A lone tryptophan marks the site on this target, a bacterial cold shock domain-containing protein. It lies on a β-sheet face with several phenylalanines, bordered by charged residues and loops.

Target sequence: MATGHVKWFNRRKGFGFITRGSGEDIFVHYSQISEDEQRGLEQGEKVEFELCQGPNGLHATNVHRKGKSPLQEERHPRKERRST

Starting binder, a 93-residue minibinder: QHNGKKYTAKKFFSDGMTNYIVQLSKTERADIKMFEDDGKVRLVILFYNIIGNEEYLFDMIIFAPEKKLSRAEKALRKFFKYIGVVKIEVINQ

Co-folded model of the target and the binder:
Amino acid sequence: MATGHVKWFNRRKGFGFITRGSGEDIFVHYSQISEDEQRGLEQGEKVEFELCQGPNGLHATNVHRKGKSPLQEERHPRKERRST
Amino acid sequence: QHNGKKYTAKKFFSDGMTNYIVQLSKTERADIKMFEDDGKVRLVILFYNIIGNEEYLFDMIIFAPEKKLSRAEKALRKFFKYIGVVKIEVINQ
């Protein structure tokens, strides 16, 4: 499991990049992110993901906002469910 | 993928990117995207299986960022030669 920050994600383009603490940019395609998570992938957002070494480069899989995977992480207290 | 077939790439500009589409077969398509990011030029190639109206990503090539457009274009030309793209048709998408 790796972490980084969203550099940018563009829903019209269907992809974006995550910057790791090392400064390297990791490609992410929309198919690796749920539609609800895609709405929250704004610049600077902390994310967890798996690095995948493909035959033609590194990319991110199973991308989730850090602290959002348990459903209760929020800046906004009005989250619909509080289960874990 | 070099199978002896010859392809035409359809080129268009959309979403701030130069796009190319290569229909590799009835069920396989390559989407090529070239764009500026942080003052460098990026080239990304996405390969899809097309089943009905649905597309499924099955492979990709993520090129290192280039300082000059001409270097990214050179990389794309090599890729086109390798897969058999022999013509570029500019379209409106």

All structures and binding effects here were computed, and none was tested experimentally.

The starting binder laid its own sheet across the target's Trp8, Phe15, Phe17, Phe27 and His29, with salt bridges to target Lys7, Arg12 and Asp25. Each trial altered the template, meaning the best design so far. Substitutions always refer to the binder.

## Trial 1

Ala64Lys/Ala75Lys replaced a loop alanine and a helix alanine, neither in steady contact with the target. The pair was predicted to strengthen binding and became the template. Neither lysine made a steady contact, so the interface did not explain the gain.

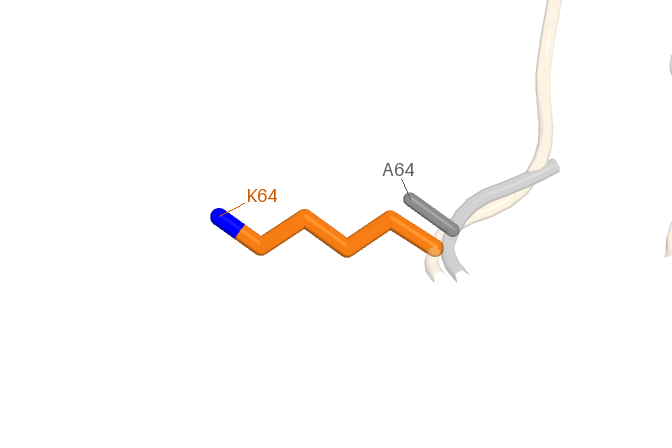
Ala64Lys, with the old side chain gray and the new one orange; target residues, blue in close-ups, are too distant to be drawn here. The close-ups each come from a single predicted structure, whose polar contacts are dashed; the text counts only contacts that most of the models share.

## Trial 2

Asp15Glu/Tyr56Glu lengthened a loop acid that touched target Arg12 and Lys13, salt-bridging the former, and replaced a strand tyrosine without steady contacts. Binding was predicted to strengthen, and both were kept. Glu15 preserved the aspartate's contacts, Glu56 formed a salt bridge with target Arg81, and binder Glu55 gained a hydrogen bond to target Tyr30. The added polar contacts may have helped, though neither substitution was isolated.

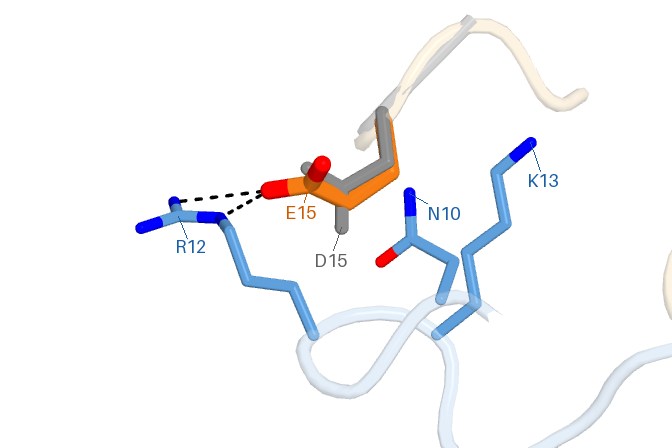
Asp15Glu near target Asn10, Arg12 and Lys13, with the old binder laid onto the new pose.

## Trial 3

Glu15Asp/Phe58Tyr/Ile62Met shortened the acid beside target Arg12 and Lys13 and changed two fifth-strand residues. Phe58 had no steady contact; Ile62 touched target Phe27 and made a backbone hydrogen bond with target Asn56. The combination was predicted to weaken binding greatly. Asp15 retained only the Arg12 salt bridge, and Tyr58 stayed unengaged. Met62 reached target Phe17 as well as Phe27 but lost the backbone bond, suggesting that flexible methionine positioned the strand less well.

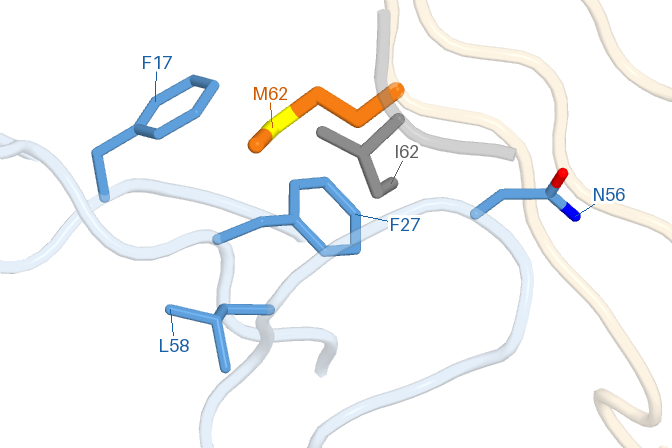
Ile62Met with target Phe17, Phe27, Asn56 and Leu58.

## Trial 4

Phe35Leu/Val44Phe/Phe58Met involved the central ring lying against target Trp8, Phe15 and Phe17, a valine touching target Phe27, and the unengaged Phe58. Predicted binding weakened sharply. Leu35 reached only Trp8, Phe44 touched Phe15 and Phe27, and Met58 made no steady contact. A ring at the neighboring position apparently could not replace the one spanning the aromatic cluster.

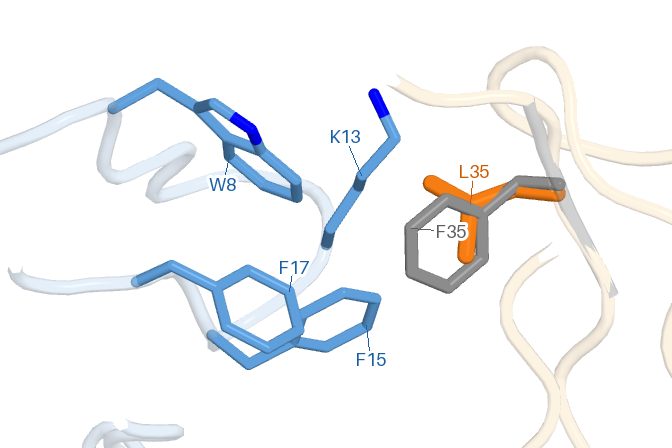
Phe35Leu with target Trp8, Lys13, Phe15 and Phe17.

## Trial 5

Lys33Glu/Phe35Tyr reversed the charge of a third-strand residue resting against target Phe15 and added a hydroxyl to the ring over the aromatic cluster. This was predicted to weaken binding substantially. Glu33 kept Phe15 and gained a salt bridge to target Lys13, but Tyr35 lost target Phe17, and binder Leu46 lost target His29. The hydroxyl may have fitted poorly among the nonpolar rings.

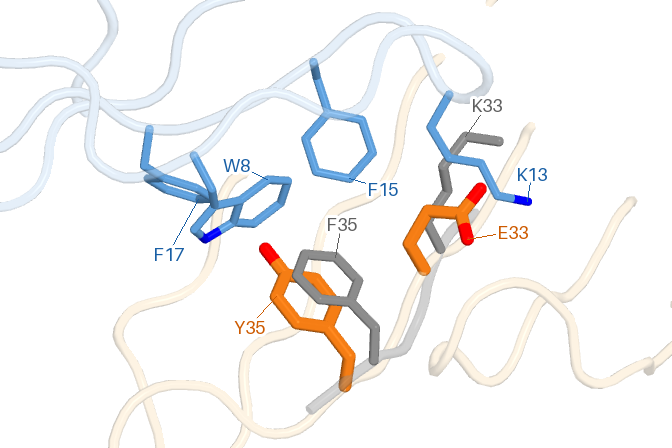
Phe35Tyr and Lys33Glu with target Trp8, Lys13, Phe15 and Phe17.

## Trial 6

Lys81Asp/Val86Glu put acids at helix and loop positions with no steady target contact. Predicted binding was essentially unchanged, and the template stayed. Both acids also remained clear of the target, which probably explained the indifference.

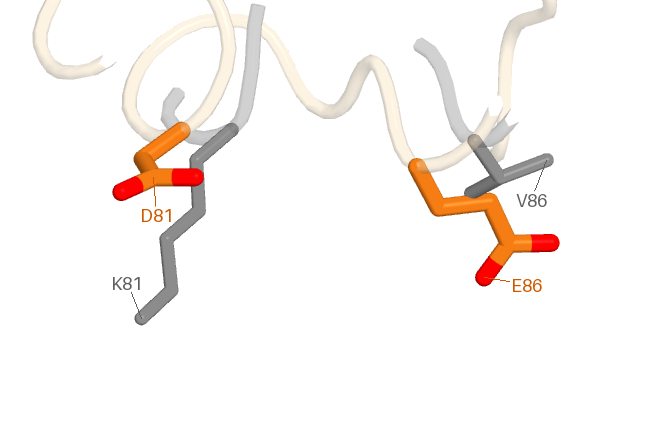
Lys81Asp and Val86Glu, with no target residue near enough to draw.

## Trial 7

Phe35Trp/Ile61Glu/Ile62Val enlarged the central ring and replaced two isoleucines adjoining target Asn56, the second also touching target Phe27. A large weakening of binding was predicted. Trp35 kept target Phe15 and Phe17 but lost Trp8, as did the hydrogen bond from binder Asp37. Glu61 touched target Pro55 and hydrogen-bonded to Asn56, while Val62's backbone bond moved to target Gly57. Either the bulkier ring or the altered strand pairing could have been responsible.

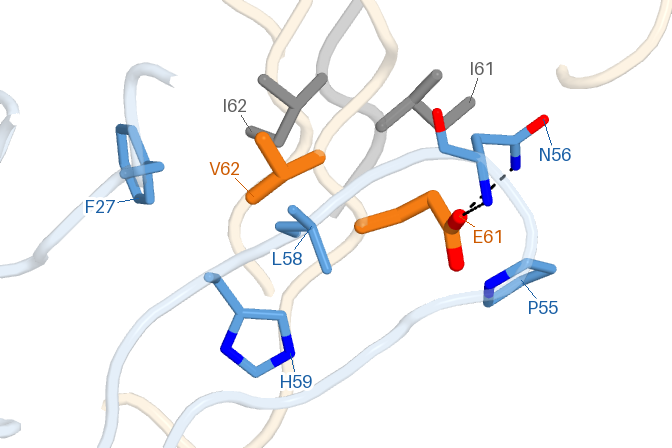
Ile62Val and Ile61Glu with target Phe27, Pro55, Asn56, Leu58 and His59.

## Trial 8

Met17Ile/Leu57Val introduced β-branched residues at strand positions touching target Lys13 and Phe15, and target His29, respectively. The pair was predicted to weaken binding markedly. Both kept their partners, although binder Glu15 lost target Lys13 and Glu55 lost target Tyr30. The contacts explained little of so large a drop.

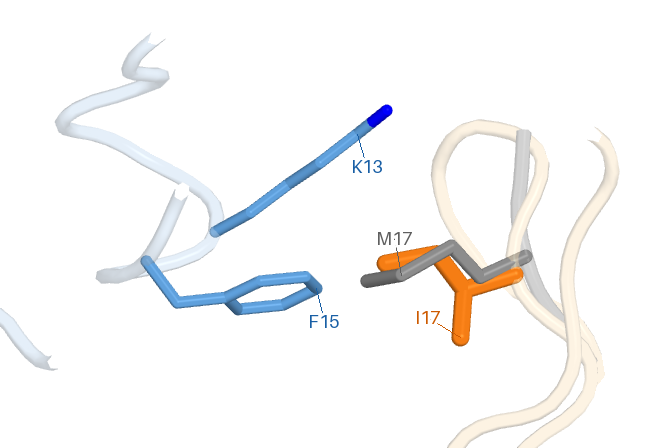
Met17Ile with target Lys13 and Phe15.

## Trial 9

Leu46Tyr/Ile61Asn replaced a fourth-strand leucine lying against target Phe27 and His29, and the isoleucine touching target Asn56. Binding was predicted to be far weaker. Tyr46 kept both partners and Asn61 hydrogen-bonded to Asn56, but binder Ile62 lost its backbone bond to that residue. The new side-chain bond may have been a poor exchange for backbone pairing, or the tyrosine too bulky.

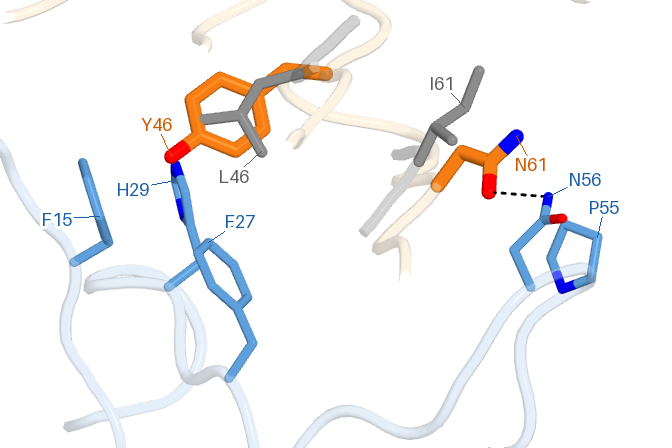
Leu46Tyr and Ile61Asn with target Phe15, Phe27, His29, Pro55 and Asn56.

## Trial 10

Met17Glu/Met60Asn/Ile62Thr made nonpolar positions polar: Met17 had touched target Lys13 and Phe15, Met60 target Phe27 and His59, and Ile62 target Phe27 and Asn56. These changes were predicted to weaken binding greatly. The binder shifted. Glu17 salt-bridged Lys13 but left Phe15, Asn60 left His59, and Thr62 reached target Phe17 but lost the backbone bond. Binder Asp38's salt bridge to target Lys7 also broke. Polar groups probably covered the aromatic face poorly.

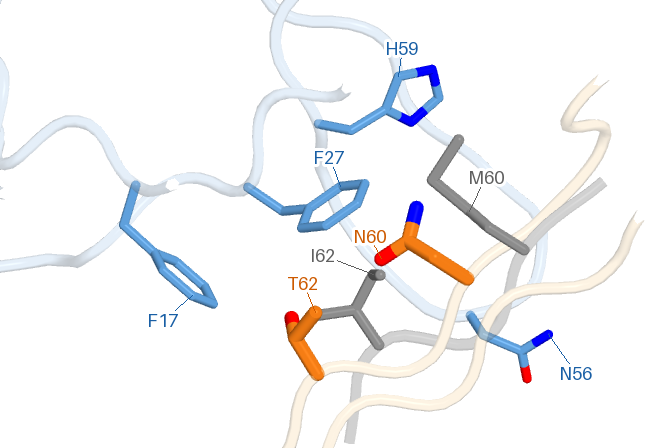
Met60Asn and Ile62Thr with target Phe17, Phe27, Asn56 and His59.

## Trial 11

Arg42Tyr/Leu57Val replaced a fourth-strand arginine that touched target Phe17 and salt-bridged target Asp25, along with the leucine against target His29. The prediction was for much weaker binding. Tyr42 kept Phe17 and Val57 kept His29, but the salt bridge disappeared and the binder moved, separating its Tyr48 from His29. Arginine may have anchored the pose, although Leu57Val had also accompanied a large loss in trial 8.

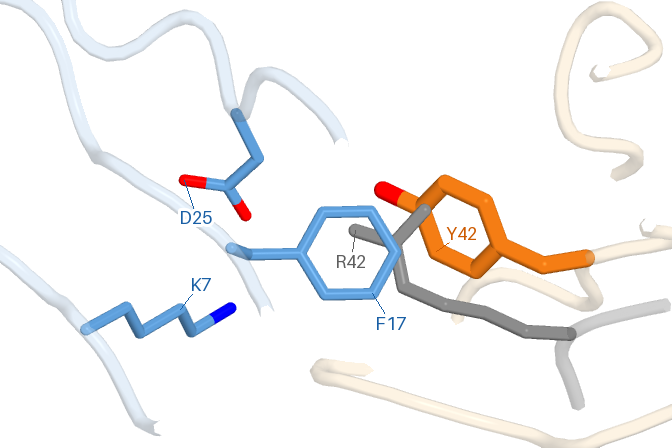
Arg42Tyr with target Lys7, Phe17 and Asp25.

## Trial 12

Glu56Ser/Phe58Met removed the acid paired with target Arg81 and replaced the unengaged phenylalanine nearby. Binding was predicted to stay about the same, and the template was retained. Neither new residue made steady contact. The Arg81 bridge therefore seemed dispensable, and Phe58Met an unlikely cause of the loss in trial 4.

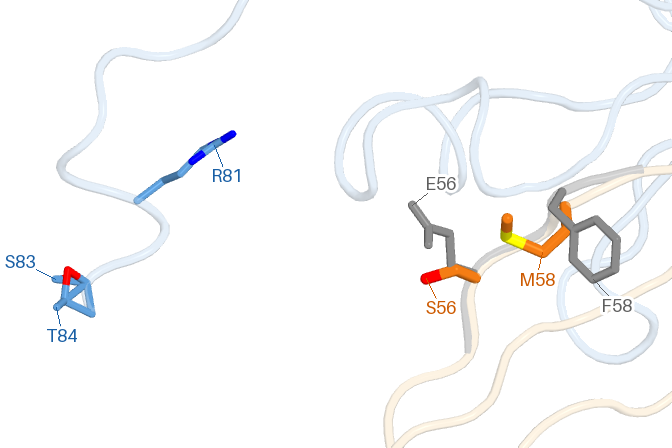
Glu56Ser and Phe58Met near target Arg81, Ser83 and Thr84.

## Trial 13

Lys33Trp/Met60Tyr placed aromatics where lysine had touched target Phe15 and methionine had touched target Phe27 and His59. Together they were predicted to weaken binding. Trp33 added target Lys13, and Tyr60 added hydrogen bonds to His59 and, through the backbone, target Asn56. However, binder Met17 lost Phe15, and Glu15 no longer nestled against target Arg12 and Lys13. The tryptophan may have crowded its neighbors.

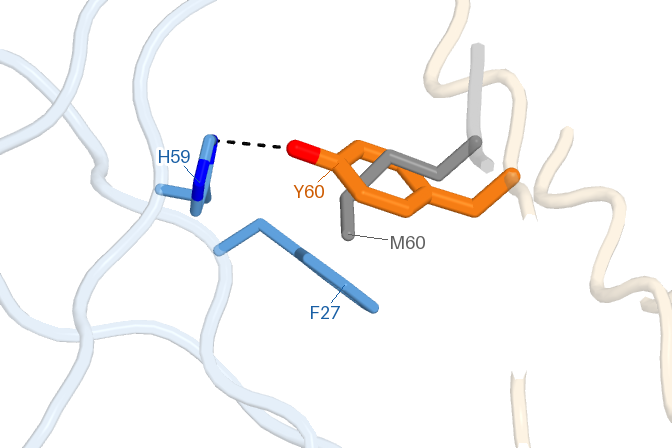
Met60Tyr with target Phe27 and His59.

## Trial 14

Asp38Asn/Ile61Phe/Ile62Val neutralized the loop acid paired with target Lys7 and changed both isoleucines beside target Asn56. Predicted binding weakened severely. Asn38 only grazed Lys7, Phe61 had no steady contact, and Val62 kept target Phe27 but again paired with target Gly57. Losing the salt bridge and altering the strand pairing were both plausible causes.

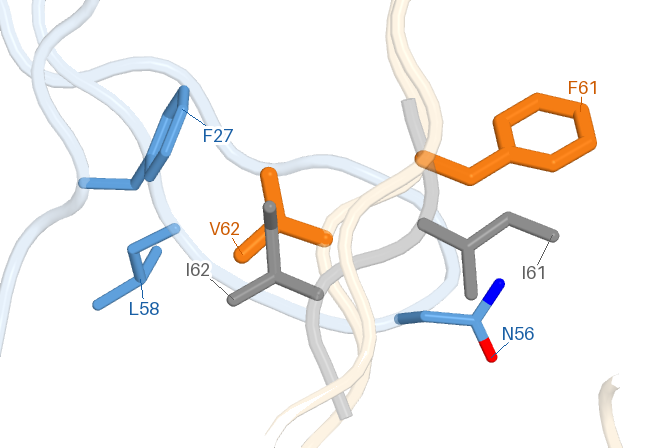
Ile62Val and Ile61Phe with target Phe27, Asn56 and Leu58.

## Trial 15

Glu15Asp/Lys33Ser/Lys74Arg shortened the acid at target Arg12 and Lys13, shrank the lysine against target Phe15, and swapped a helix residue without steady contacts. The set was predicted to strengthen binding and became the template. Asp15 kept its partners and Arg74 remained unengaged. Ser33 retained Phe15 and hydrogen-bonded to Lys13, as did binder Asn19; binder Met17 reached target Trp8, and Leu46 reached Phe15. The Tyr30 hydrogen bond was lost. A small, neutral residue plausibly let Lys13 settle closer, though serine was not tested alone.

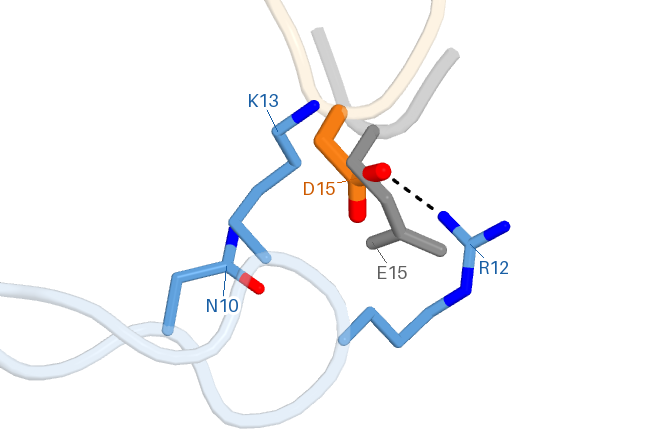
Glu15Asp with target Asn10, Arg12 and Lys13.

## Trial 16

Met17Gln/Ser33Gly replaced the methionine spanning target Trp8, Lys13 and Phe15 and removed the serine side chain bonded to Lys13. Weaker binding was predicted. Gln17 merely brushed target Asn10 and Lys13, and Gly33 had no steady contact. The design probably suffered from losing both nonpolar cover and a hydrogen bond.

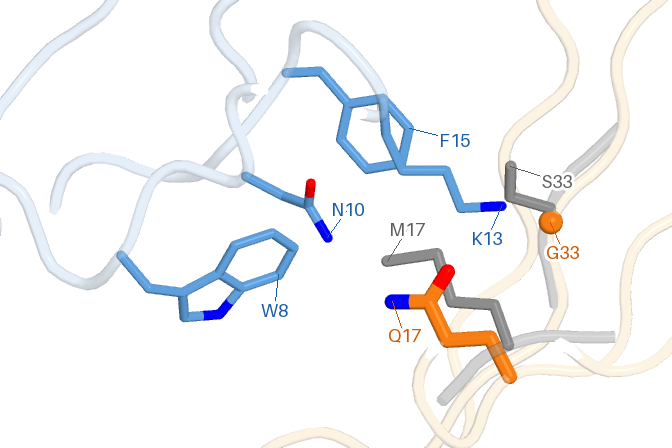
Met17Gln and Ser33Gly with target Trp8, Asn10, Lys13 and Phe15.

## Trial 17

Leu57Tyr/Met60Ser enlarged the residue against target His29 and shortened the one against target Phe27 and His59. This pair was predicted to weaken binding. Tyr57 kept His29, while Ser60 lost both partners and made only a backbone hydrogen bond to target Asn56. Binder Phe35 also lost target Phe17. Serine was probably too short to cover the rings.

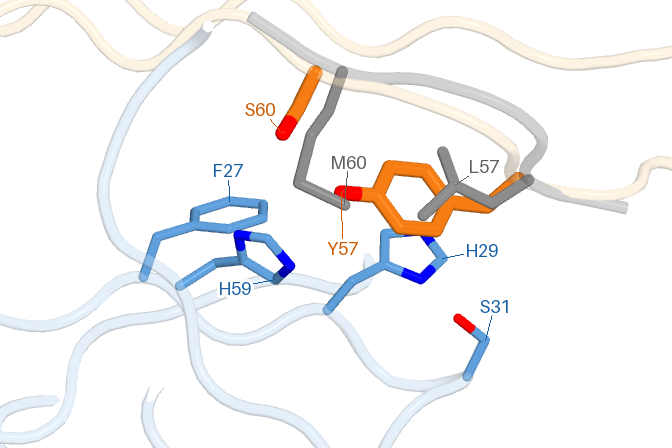
Met60Ser and Leu57Tyr with target Phe27, His29, Ser31 and His59.

## Trial 18

Asn19Glu/Phe35Asn/Val44Leu changed the asparagine bonded to target Lys13, the central ring, and the valine now touching target Phe15 and Phe27. Binding was predicted to weaken. Glu19 salt-bridged Lys13, though binder Ser33 lost its bond there, and Leu44 extended to target Phe17. Asn35 scarcely reached target Trp8, so the gains apparently did not repay the missing ring.

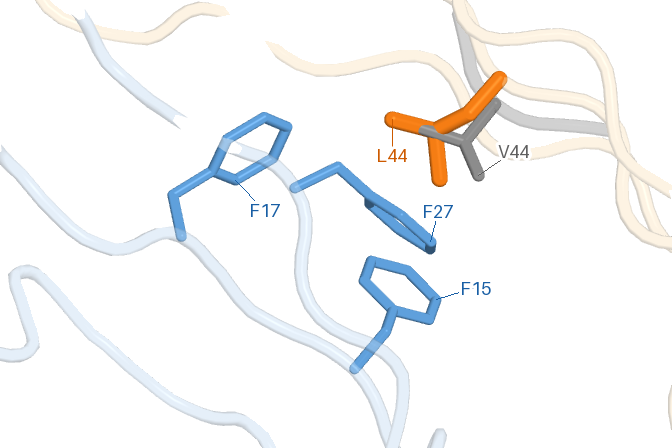
Val44Leu with target Phe15, Phe17 and Phe27.

## The resulting design

The best design came from trial 15. It carried Lys33Ser/Tyr56Glu/Ala64Lys/Lys74Arg/Ala75Lys, with position 15 back at aspartate. Its interface was modeled with confidence, and it was predicted to bind far more strongly than the start.

Final sequence: QHNGKKYTAKKFFSDGMTNYIVQLSKTERADISMFEDDGKVRLVILFYNIIGNEEELFDMIIFKPEKKLSRAERKLRKFFKYIGVVKIEVINQ

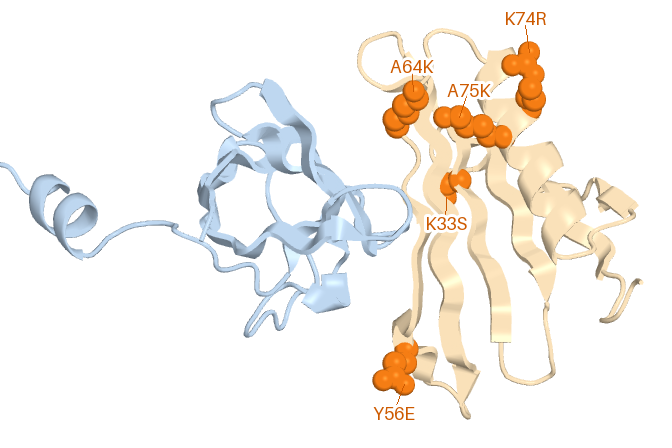
The final complex, with the target pale blue, the binder pale orange and side chains differing from the start as orange spheres.

## What the target wants

The predictions favored close nonpolar cover of the aromatic face, though substitutions always came in groups, leaving individual preferences inferred. Binder Phe35 spanned target Trp8, Phe15 and Phe17, and every replacement lost part of that reach. Flexible Met17 and Met60 flanked it, with aliphatic Val44, Leu46 and Leu57 completing the cover and Tyr48 hydrogen-bonding to target His29. Isoleucines at 61 and 62 suited the target's Asn56 loop; every design that changed either lost Ile62's backbone pairing with Asn56.

Around the rim, the predictions favored an acid at binder position 15 for target Arg12, acids at 37 and 38 for target Lys7, Arg42 for target Asp25, and small neutral hydrogen-bonding residues at 19 and 33 for target Lys13. Binder positions 56, 58, 81 and 86 appeared tolerant. The predictions argued against polar replacements over the rings, extra bulk at 33 or 35, and new salt bridges or hydrogen bonds bought at the cost of aromatic contact or backbone pairing.